The target is a leucine-rich repeat protein from Streptomyces, and the sequence shown may be only one of its domains. The binder is a 69-residue minibinder. All structures and binding outcomes here were computed, and nothing was measured in a laboratory.

Target sequence: MLRRVAARFPGLPAELAATLAQDDDEEVRILLACHHPLAPPQLLLDVFVTRPAHRPHLLTLPAFPRTGWAHLVGHPDTDVRALAAADPTLAEAPVEDPDESVCRAAAANPSLTPEALDALLADSRTAEGAAANPSLPVPRMHALLDRCLNDSAT

Starting binder sequence: MRRLLYAVLLNLFRADDDDADPVIVAYAMLRHFFGDNAAFDAEYEELAREAIARDPDLRRRVERFLRRR

Backbone model:
Amino acid sequence: MLRRVAARFPGLPAELAATLAQDDDEEVRILLACHHPLAPPQLLLDVFVTRPAHRPHLLTLPAFPRTGWAHLVGHPDTDVRALAAADPTLAEAPVEDPDESVCRAAAANPSLTPEALDALLADSRTAEGAAANPSLPVPRMHALLDRCLNDSAT
Amino acid sequence: MRRLLYAVLLNLFRADDDDADPVIVAYAMLRHFFGDNAAFDAEYEELAREAIARDPDLRRRVERFLRRR
């Protein structure tokens, strides 16, 4: 089908991409989400929520939005909650979520303060997320690295 | 402990190299260390190859960074 071929073209003009994002054929919408740099953010979210098999691929896309999902922080699917937990616009990152992957994602939320990150680094459930957090100050990153390397050198 | 070590290494690499996309760097490093893991599918391998192809120095920079540590 020609529309499915067009949906895979990253050079497709934005007006046509917007039209294909509303196509009746779900496969056209999924192909557009996976391949087009101008795929609408709502489409990327919709495919993430409804198509678990595509989640790893979507997360590698440079265009995949990391904000606008805060309303999903209560979602029953743990992958969806983890996406929302890392949204920097979220008022409170759910660092105490019972699911380990969700609280790890919450600890990586860029809006967390360095003081909060110190506490999260001390907790084994959140330490990995806090270590990955872009707001962790570089001197703290070096100190943590040195501790990790000293522990492994025994 | 190994996961904590890799998390902070990726974070430092991202902080040191503003040109690299942190998601692509993290994915390439995971492929480097866990690429023989049968859990990765062909689509993940293709994405890792595309990330490395986008930045032809990426593998060398990652390997050099890891050797220093």

The target's site is built mostly from helices, with short loops between them. Much of it is nonpolar: Leu59, Ala82, Leu83, Ala131, Met141, Leu144, Leu145, Cys148 and Leu149. Charged residues are scattered among these, including Arg66, Arg104, Glu128 and Asp146. The starting binder was modelled as meeting this surface mainly through its first helix. There, Leu4, Leu5, Val8, Leu9 and Leu12 covered nonpolar target residues, Asn11 hydrogen-bonded to target backbone, and Arg3 formed a salt bridge with the target's Glu128.

Each mutant below was built on the parent, meaning the best design so far, and compared with it.

## Mutant 1: position 8

The mutation was valine 8 to phenylalanine, in the binder's first helix. It was expected to hurt, so the parent was kept. Val8 had nestled against the target's Met141, Leu144 and Leu145. With Phe8 the model gave no placement reliable enough to read new contacts from. The larger ring was probably too bulky for this spot.

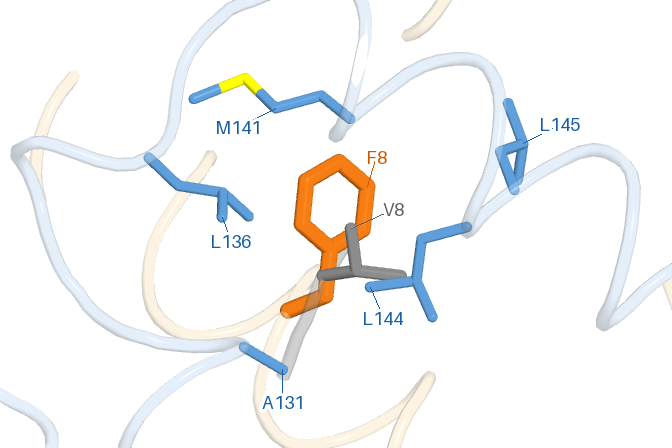
Valine 8 to phenylalanine, with the old side chain in gray, the new one in orange and the target's Ala131, Leu136, Met141, Leu144 and Leu145 in blue. Here and below, any dashes link polar atoms that lie close in one sampled model; the text goes by what most predictions agree on, which may be fewer bonds.

## Mutant 2: positions 1 and 15

Methionine 1 became tyrosine and alanine 15 became phenylalanine. Predicted affinity decreased, and the parent did not change. Met1, in the loop before helix 1, had touched the target's Cys148 and Asp151, while Ala15 only grazed Val138. The mutant's pose was uncertain. Both mutations added an aromatic ring, but their effects cannot be separated.

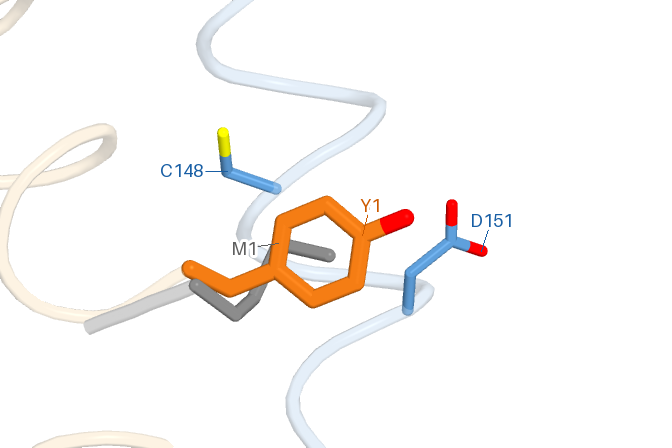
Methionine 1 to tyrosine, beside the target's Cys148 and Asp151.

## Mutant 3: positions 32 and 35

Histidine 32 to asparagine, at the end of helix 2, was paired with glycine 35 to proline in the loop that follows. Together they were expected to help, and this mutant became the parent. Neither original residue had held a steady target contact. In the new model the Asn32 side chain hydrogen-bonded to the backbone of the target's Ser101 and to Arg104, and Pro35 lay at the edge of Arg104. The binder also shifted, bringing its Leu30 onto the target's Pro56 and Leu59, and its Phe33 onto Phe48. Asparagine's small polar side chain may suit this spot, but the pair was never split.

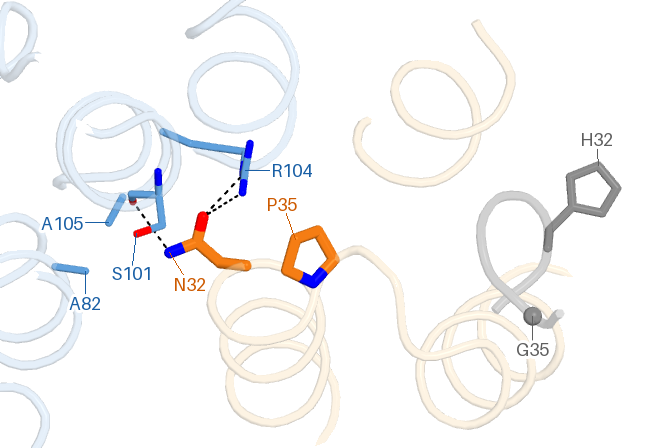
Histidine 32 to asparagine and glycine 35 to proline, with the old binder laid onto the new pose near the target's Ala82, Ser101, Arg104 and Ala105.

## Mutant 4: position 25

Here valine 25, in helix 2, was changed to arginine. Predicted affinity increased, and the mutation was carried forward. Both side chains lay against the target's Arg66, so the new one placed two positive charges close together. The contacts do not explain the gain, though the binder's Phe40 also picked up the target's Pro56.

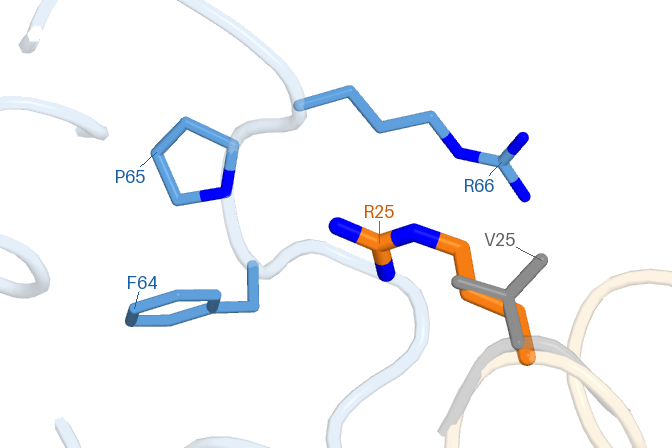
Valine 25 to arginine, near the target's Phe64, Pro65 and Arg66.

## Mutant 5: positions 8 and 31

Valine 8 to tyrosine was combined with arginine 31 to asparagine. The pair was expected to hurt badly, and the parent stood. Val8 had covered the target's Met141, Leu144 and Leu145, and Arg31, in helix 2, had formed a salt bridge with Glu128. No dependable pose remained. Asparagine carries no charge to replace that bridge, and tyrosine is much bulkier than valine; either could be to blame.

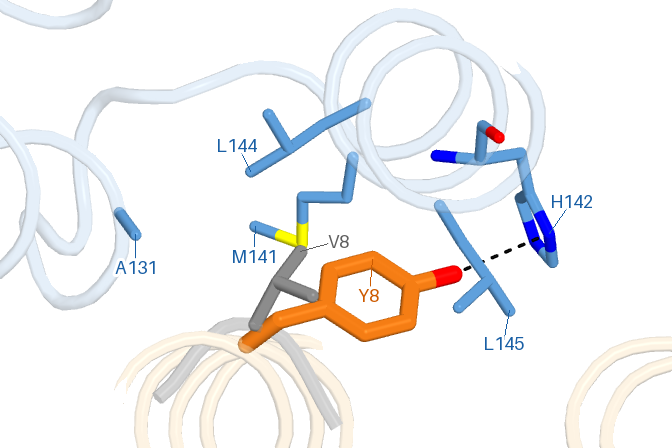
Valine 8 to tyrosine, beside the target's Ala131, Met141, His142, Leu144 and Leu145.

## Mutant 6: position 11

Asparagine 11, in the middle of helix 1, was replaced by valine. Predicted affinity decreased sharply, so the mutation was dropped. The Asn11 side chain had hydrogen-bonded to the backbone of the target's Ala131 and Asn133 while resting on Ala132 and Met141. The mutant had no trustworthy pose. Valine's side chain cannot form hydrogen bonds, which probably explains the loss.

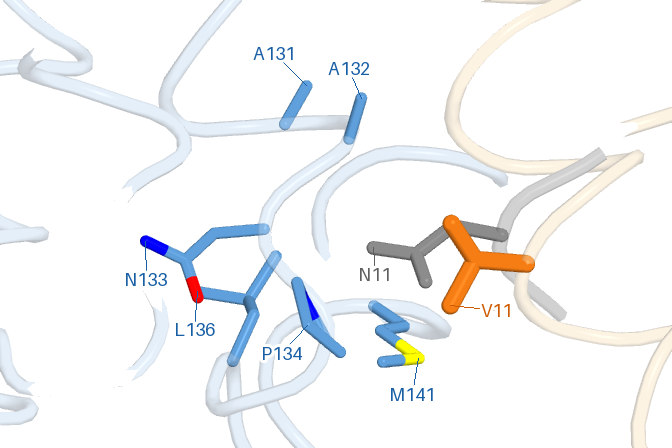
Asparagine 11 to valine, among the target's Ala131, Ala132, Asn133, Pro134, Leu136 and Met141.

## Mutant 7: position 33

Phenylalanine 33, in helix 2, became isoleucine. The mutation was expected to help and joined the parent. Phe33 had reached the target's Phe48, Leu59, Asp79, Ala82 and Leu83, whereas Ile33 kept only Asp79 and Ala82. In exchange, the backbone of Ile33 hydrogen-bonded to Ser101, and the neighboring Phe34 met Asp79. A smaller nonpolar residue may let the helix sit better here, though the contact list alone does not settle it.

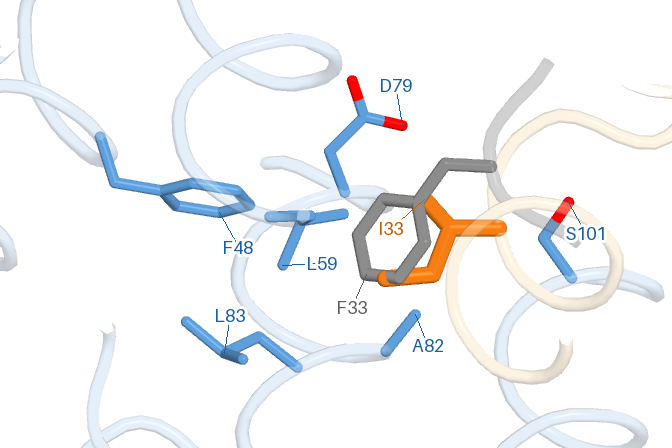
Phenylalanine 33 to isoleucine, near the target's Phe48, Leu59, Asp79, Ala82, Leu83 and Ser101.

## Mutant 8: positions 3 and 26

Arginine 3 to phenylalanine, in helix 1, came together with alanine 26 to arginine, in helix 2. Predicted affinity increased, and both mutations were kept. Arg3 had rested on the target's Glu128, which Phe3 scarcely reached. Ala26 had only skimmed Leu59, while the Arg26 side chain hydrogen-bonded to the backbone of Thr60 and lay along Thr60 and Pro62. The new contacts at position 26 are the likelier source of the gain, but the two mutations were not tested apart.

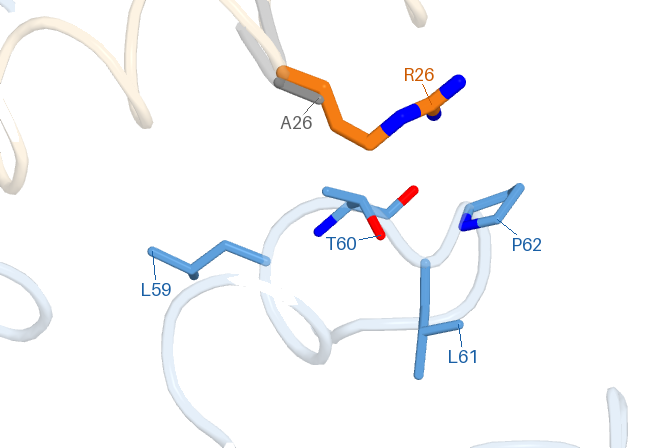
Alanine 26 to arginine, beside the target's Leu59, Thr60, Leu61 and Pro62.

## Mutant 9: position 1

Methionine 1 was changed to serine. Predicted affinity was essentially unchanged, and the parent stayed in place. Neither residue held a steady contact with the target in these models, which fits the flat result.

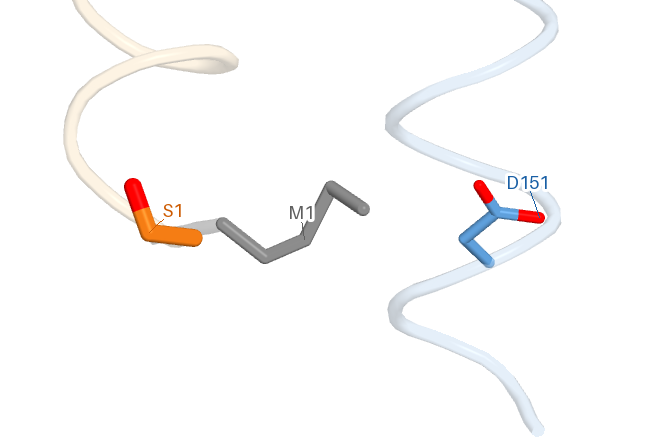
Methionine 1 to serine, near the target's Asp151.

## Mutant 10: positions 12 and 40

Two mutations to isoleucine were made at once: leucine 12, in helix 1, and phenylalanine 40, in helix 3. The mutant was expected to hurt severely, and the parent was retained. Leu12 had covered the target's Met141 and His142, and Phe40 had covered Pro56 and Thr60. No reliable pose emerged. Isoleucine lacks phenylalanine's broad ring, but the fault could lie at either position.

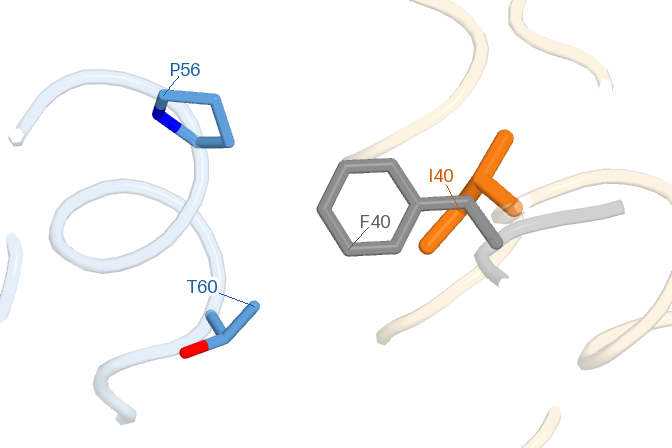
Phenylalanine 40 to isoleucine, with the mutant laid onto the parent's pose near the target's Pro56 and Thr60.

## Mutant 11: position 7

Alanine 7, in helix 1, was enlarged to leucine. Predicted affinity decreased by a wide margin, leaving the parent as it was. Ala7 had sat against the target's Ala131; Leu7 touched Glu128 instead, and the binder's Arg26 lost Pro62. The extra bulk probably disturbed a close fit between the helices.

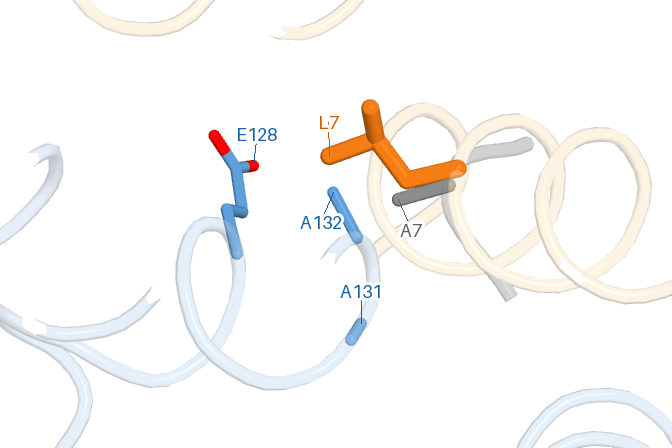
Alanine 7 to leucine, beside the target's Glu128, Ala131 and Ala132.

## Mutant 12: positions 5 and 12

Leucine 5 to isoleucine and leucine 12 to methionine, both in helix 1, were tested together. They made little difference to predicted affinity, and the parent was not replaced. Ile5 kept the target's Cys148 but lost Leu149, while Met12 kept Met141 and His142 and added Leu145. All four side chains are nonpolar and similar in size, which may be why so little changed.

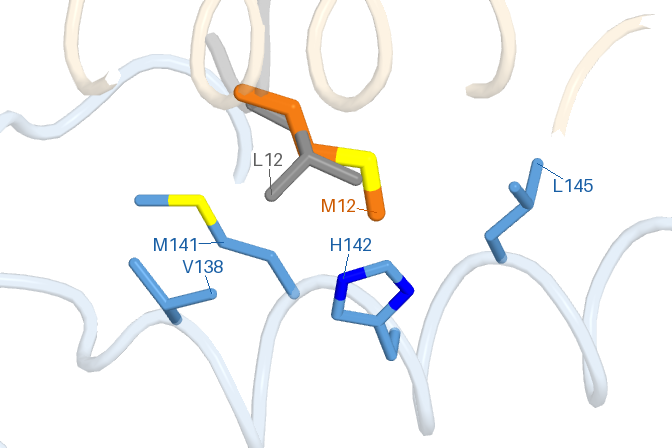
Leucine 12 to methionine, near the target's Val138, Met141, His142 and Leu145.

## Mutant 13: positions 11 and 65

Asparagine 11 to tyrosine was joined by phenylalanine 65 to tyrosine, in helix 4. This mutant was expected to hurt greatly, and neither mutation was kept. Asn11 had held the backbone of the target's Ala131 and Asn133, and Phe65 had covered Leu149, Ser152 and Ala153. The pose could not be trusted. Tyrosine is polar but far larger than asparagine, so it may not fit at position 11, although the change at 65 could also have contributed.

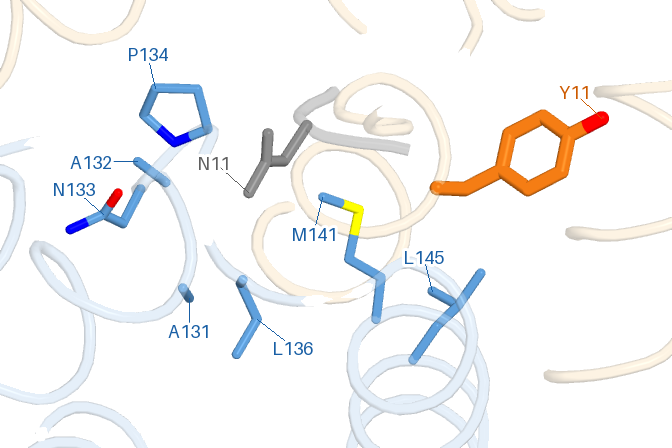
Asparagine 11 to tyrosine, with the mutant laid onto the parent's pose near the target's Ala131, Ala132, Asn133, Pro134, Leu136, Met141 and Leu145.

## Mutant 14: position 5

Leucine 5 was replaced by glutamine. Predicted affinity held level, and the parent remained. Gln5 still touched the target's Cys148 but gave up Leu149, gaining a hydrogen bond to Ser152. The polar gain may have offset the nonpolar loss.

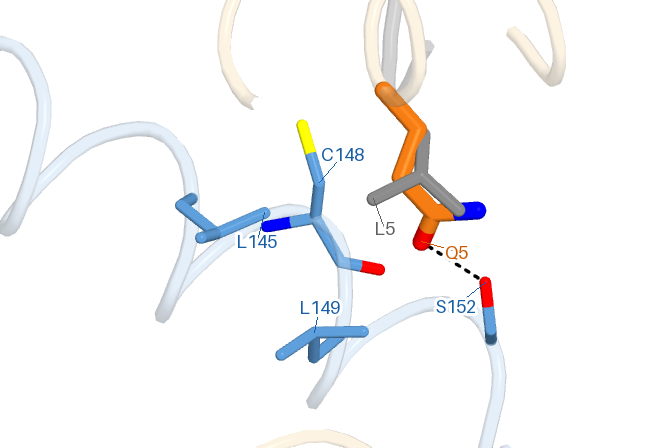
Leucine 5 to glutamine, beside the target's Leu145, Cys148, Leu149 and Ser152.

## Mutant 15: positions 8, 28, 30 and 43

Four mutations were combined: valine 8 to isoleucine, alanine 28 to valine, leucine 30 to alanine and glutamate 43 to arginine. Predicted affinity increased, and the mutant became the parent. Ile8 stayed on the target's Leu144 and Leu145 but lost Met141. Val28 settled on Ala132, Ala30 kept Leu59 but gave up Pro56, and position 43 had no steady contact before or after. Modest nonpolar growth at 8 and 28 may have helped, but no single mutation can be credited.

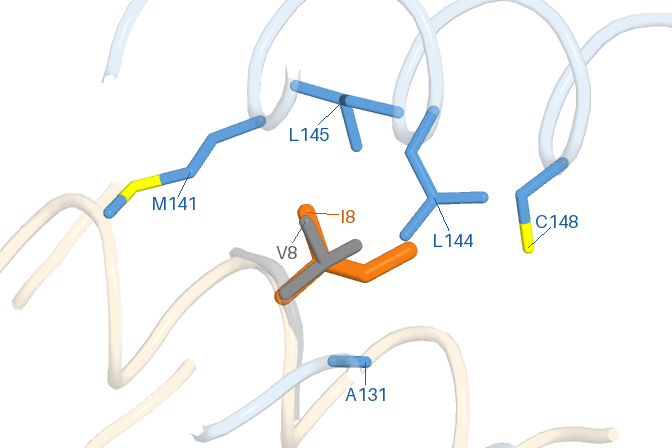
Valine 8 to isoleucine, near the target's Ala131, Met141, Leu144, Leu145 and Cys148.

## Mutant 16: positions 31 and 61

Arginine 31 to methionine, in helix 2, was paired with arginine 61 to valine, in helix 4. Predicted affinity decreased heavily, and the parent was kept. Arg31 had bridged to the target's Glu128. Arg61 had bridged to Asp146, hydrogen-bonded to Asn150 and covered Leu149, of which Val61 kept only Leu149. Losing two positive charges that faced acidic residues probably cost the most, though the shares are unknown.

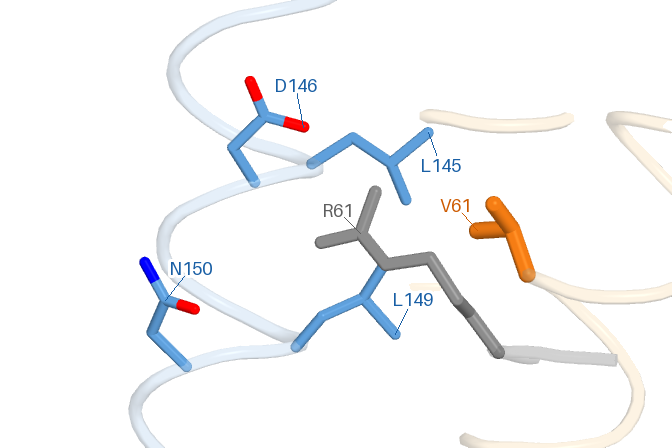
Arginine 61 to valine, beside the target's Leu145, Asp146, Leu149 and Asn150.

## Mutant 17: position 7

Alanine 7 was changed to tryptophan. The mutation was expected to hurt strongly, and the parent was unchanged. Trp7 hydrogen-bonded to the target's Glu128 and touched Ala132, but the binder's Leu5 lost Cys148 and its Arg25 lost Arg66. So large a side chain probably pushed its neighbors out of place.

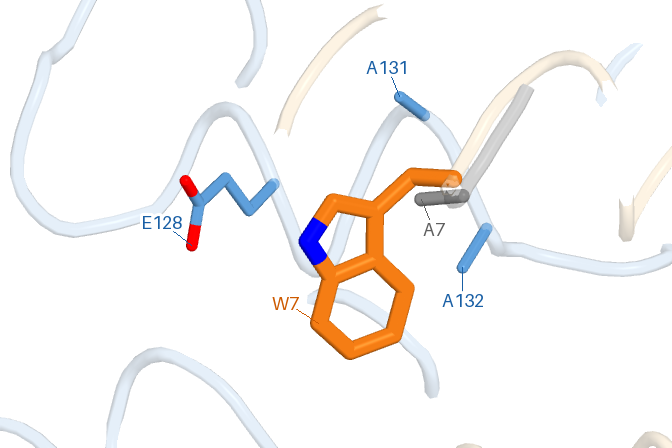
Alanine 7 to tryptophan, near the target's Glu128, Ala131 and Ala132.

## Mutant 18: position 29

Methionine 29, in helix 2, became leucine. Predicted affinity barely moved, and the parent was left as it stood. Leu29 kept the target's Trp69 and Leu83 but lost Ala86. Both residues are nonpolar and of similar size, which may explain the small effect.

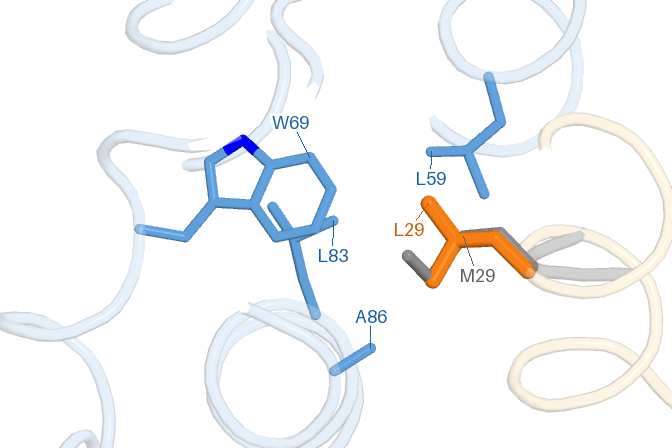
Methionine 29 to leucine, beside the target's Leu59, Trp69, Leu83 and Ala86.

## What this target wants from a binder

The best design was mutant 15, whose predicted affinity was far higher than that of the starting binder.

Final binder sequence: MRFLLYAILLNLFRADDDDADPVIRRYVMARNIFPDNAAFDARYEELAREAIARDPDLRRRVERFLRRR

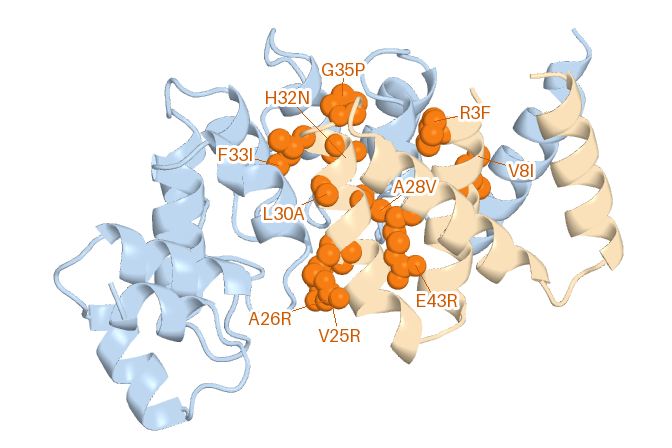
The whole final complex, with the target in pale blue, the binder in pale orange and the side chains that differ from the start as orange spheres.

The predictions favor a first helix that lies close to the target. Position 7 should stay small, since both leucine and tryptophan were expected to hurt badly. Position 8 favors a compact nonpolar residue: isoleucine was part of a successful mutant, while mutants with aromatic rings there fared worse. Position 11 favors asparagine, which both hydrogen-bonds to the target's backbone and fits the space. Positions 5 and 12 are more forgiving, although isoleucine at 12 appeared in a mutant that failed badly alongside a change at 40.

In helix 2, the predictions favor arginine at 25 and isoleucine at 33, each supported by a mutation tested alone. Arginine at 26 and asparagine at 32 look useful for their hydrogen bonds, but each arrived with a partner. Position 29 accepts methionine or leucine. Arginines at 31 and 61 are best kept opposite the target's Glu128 and Asp146, though neither was tested alone. Aromatic residues at 40 and 65 also seem worth keeping, with the same doubt.

Above all, the predictions advise against bulk where the helices meet closely, and against removing a charge or hydrogen bond that already has a partner on the target.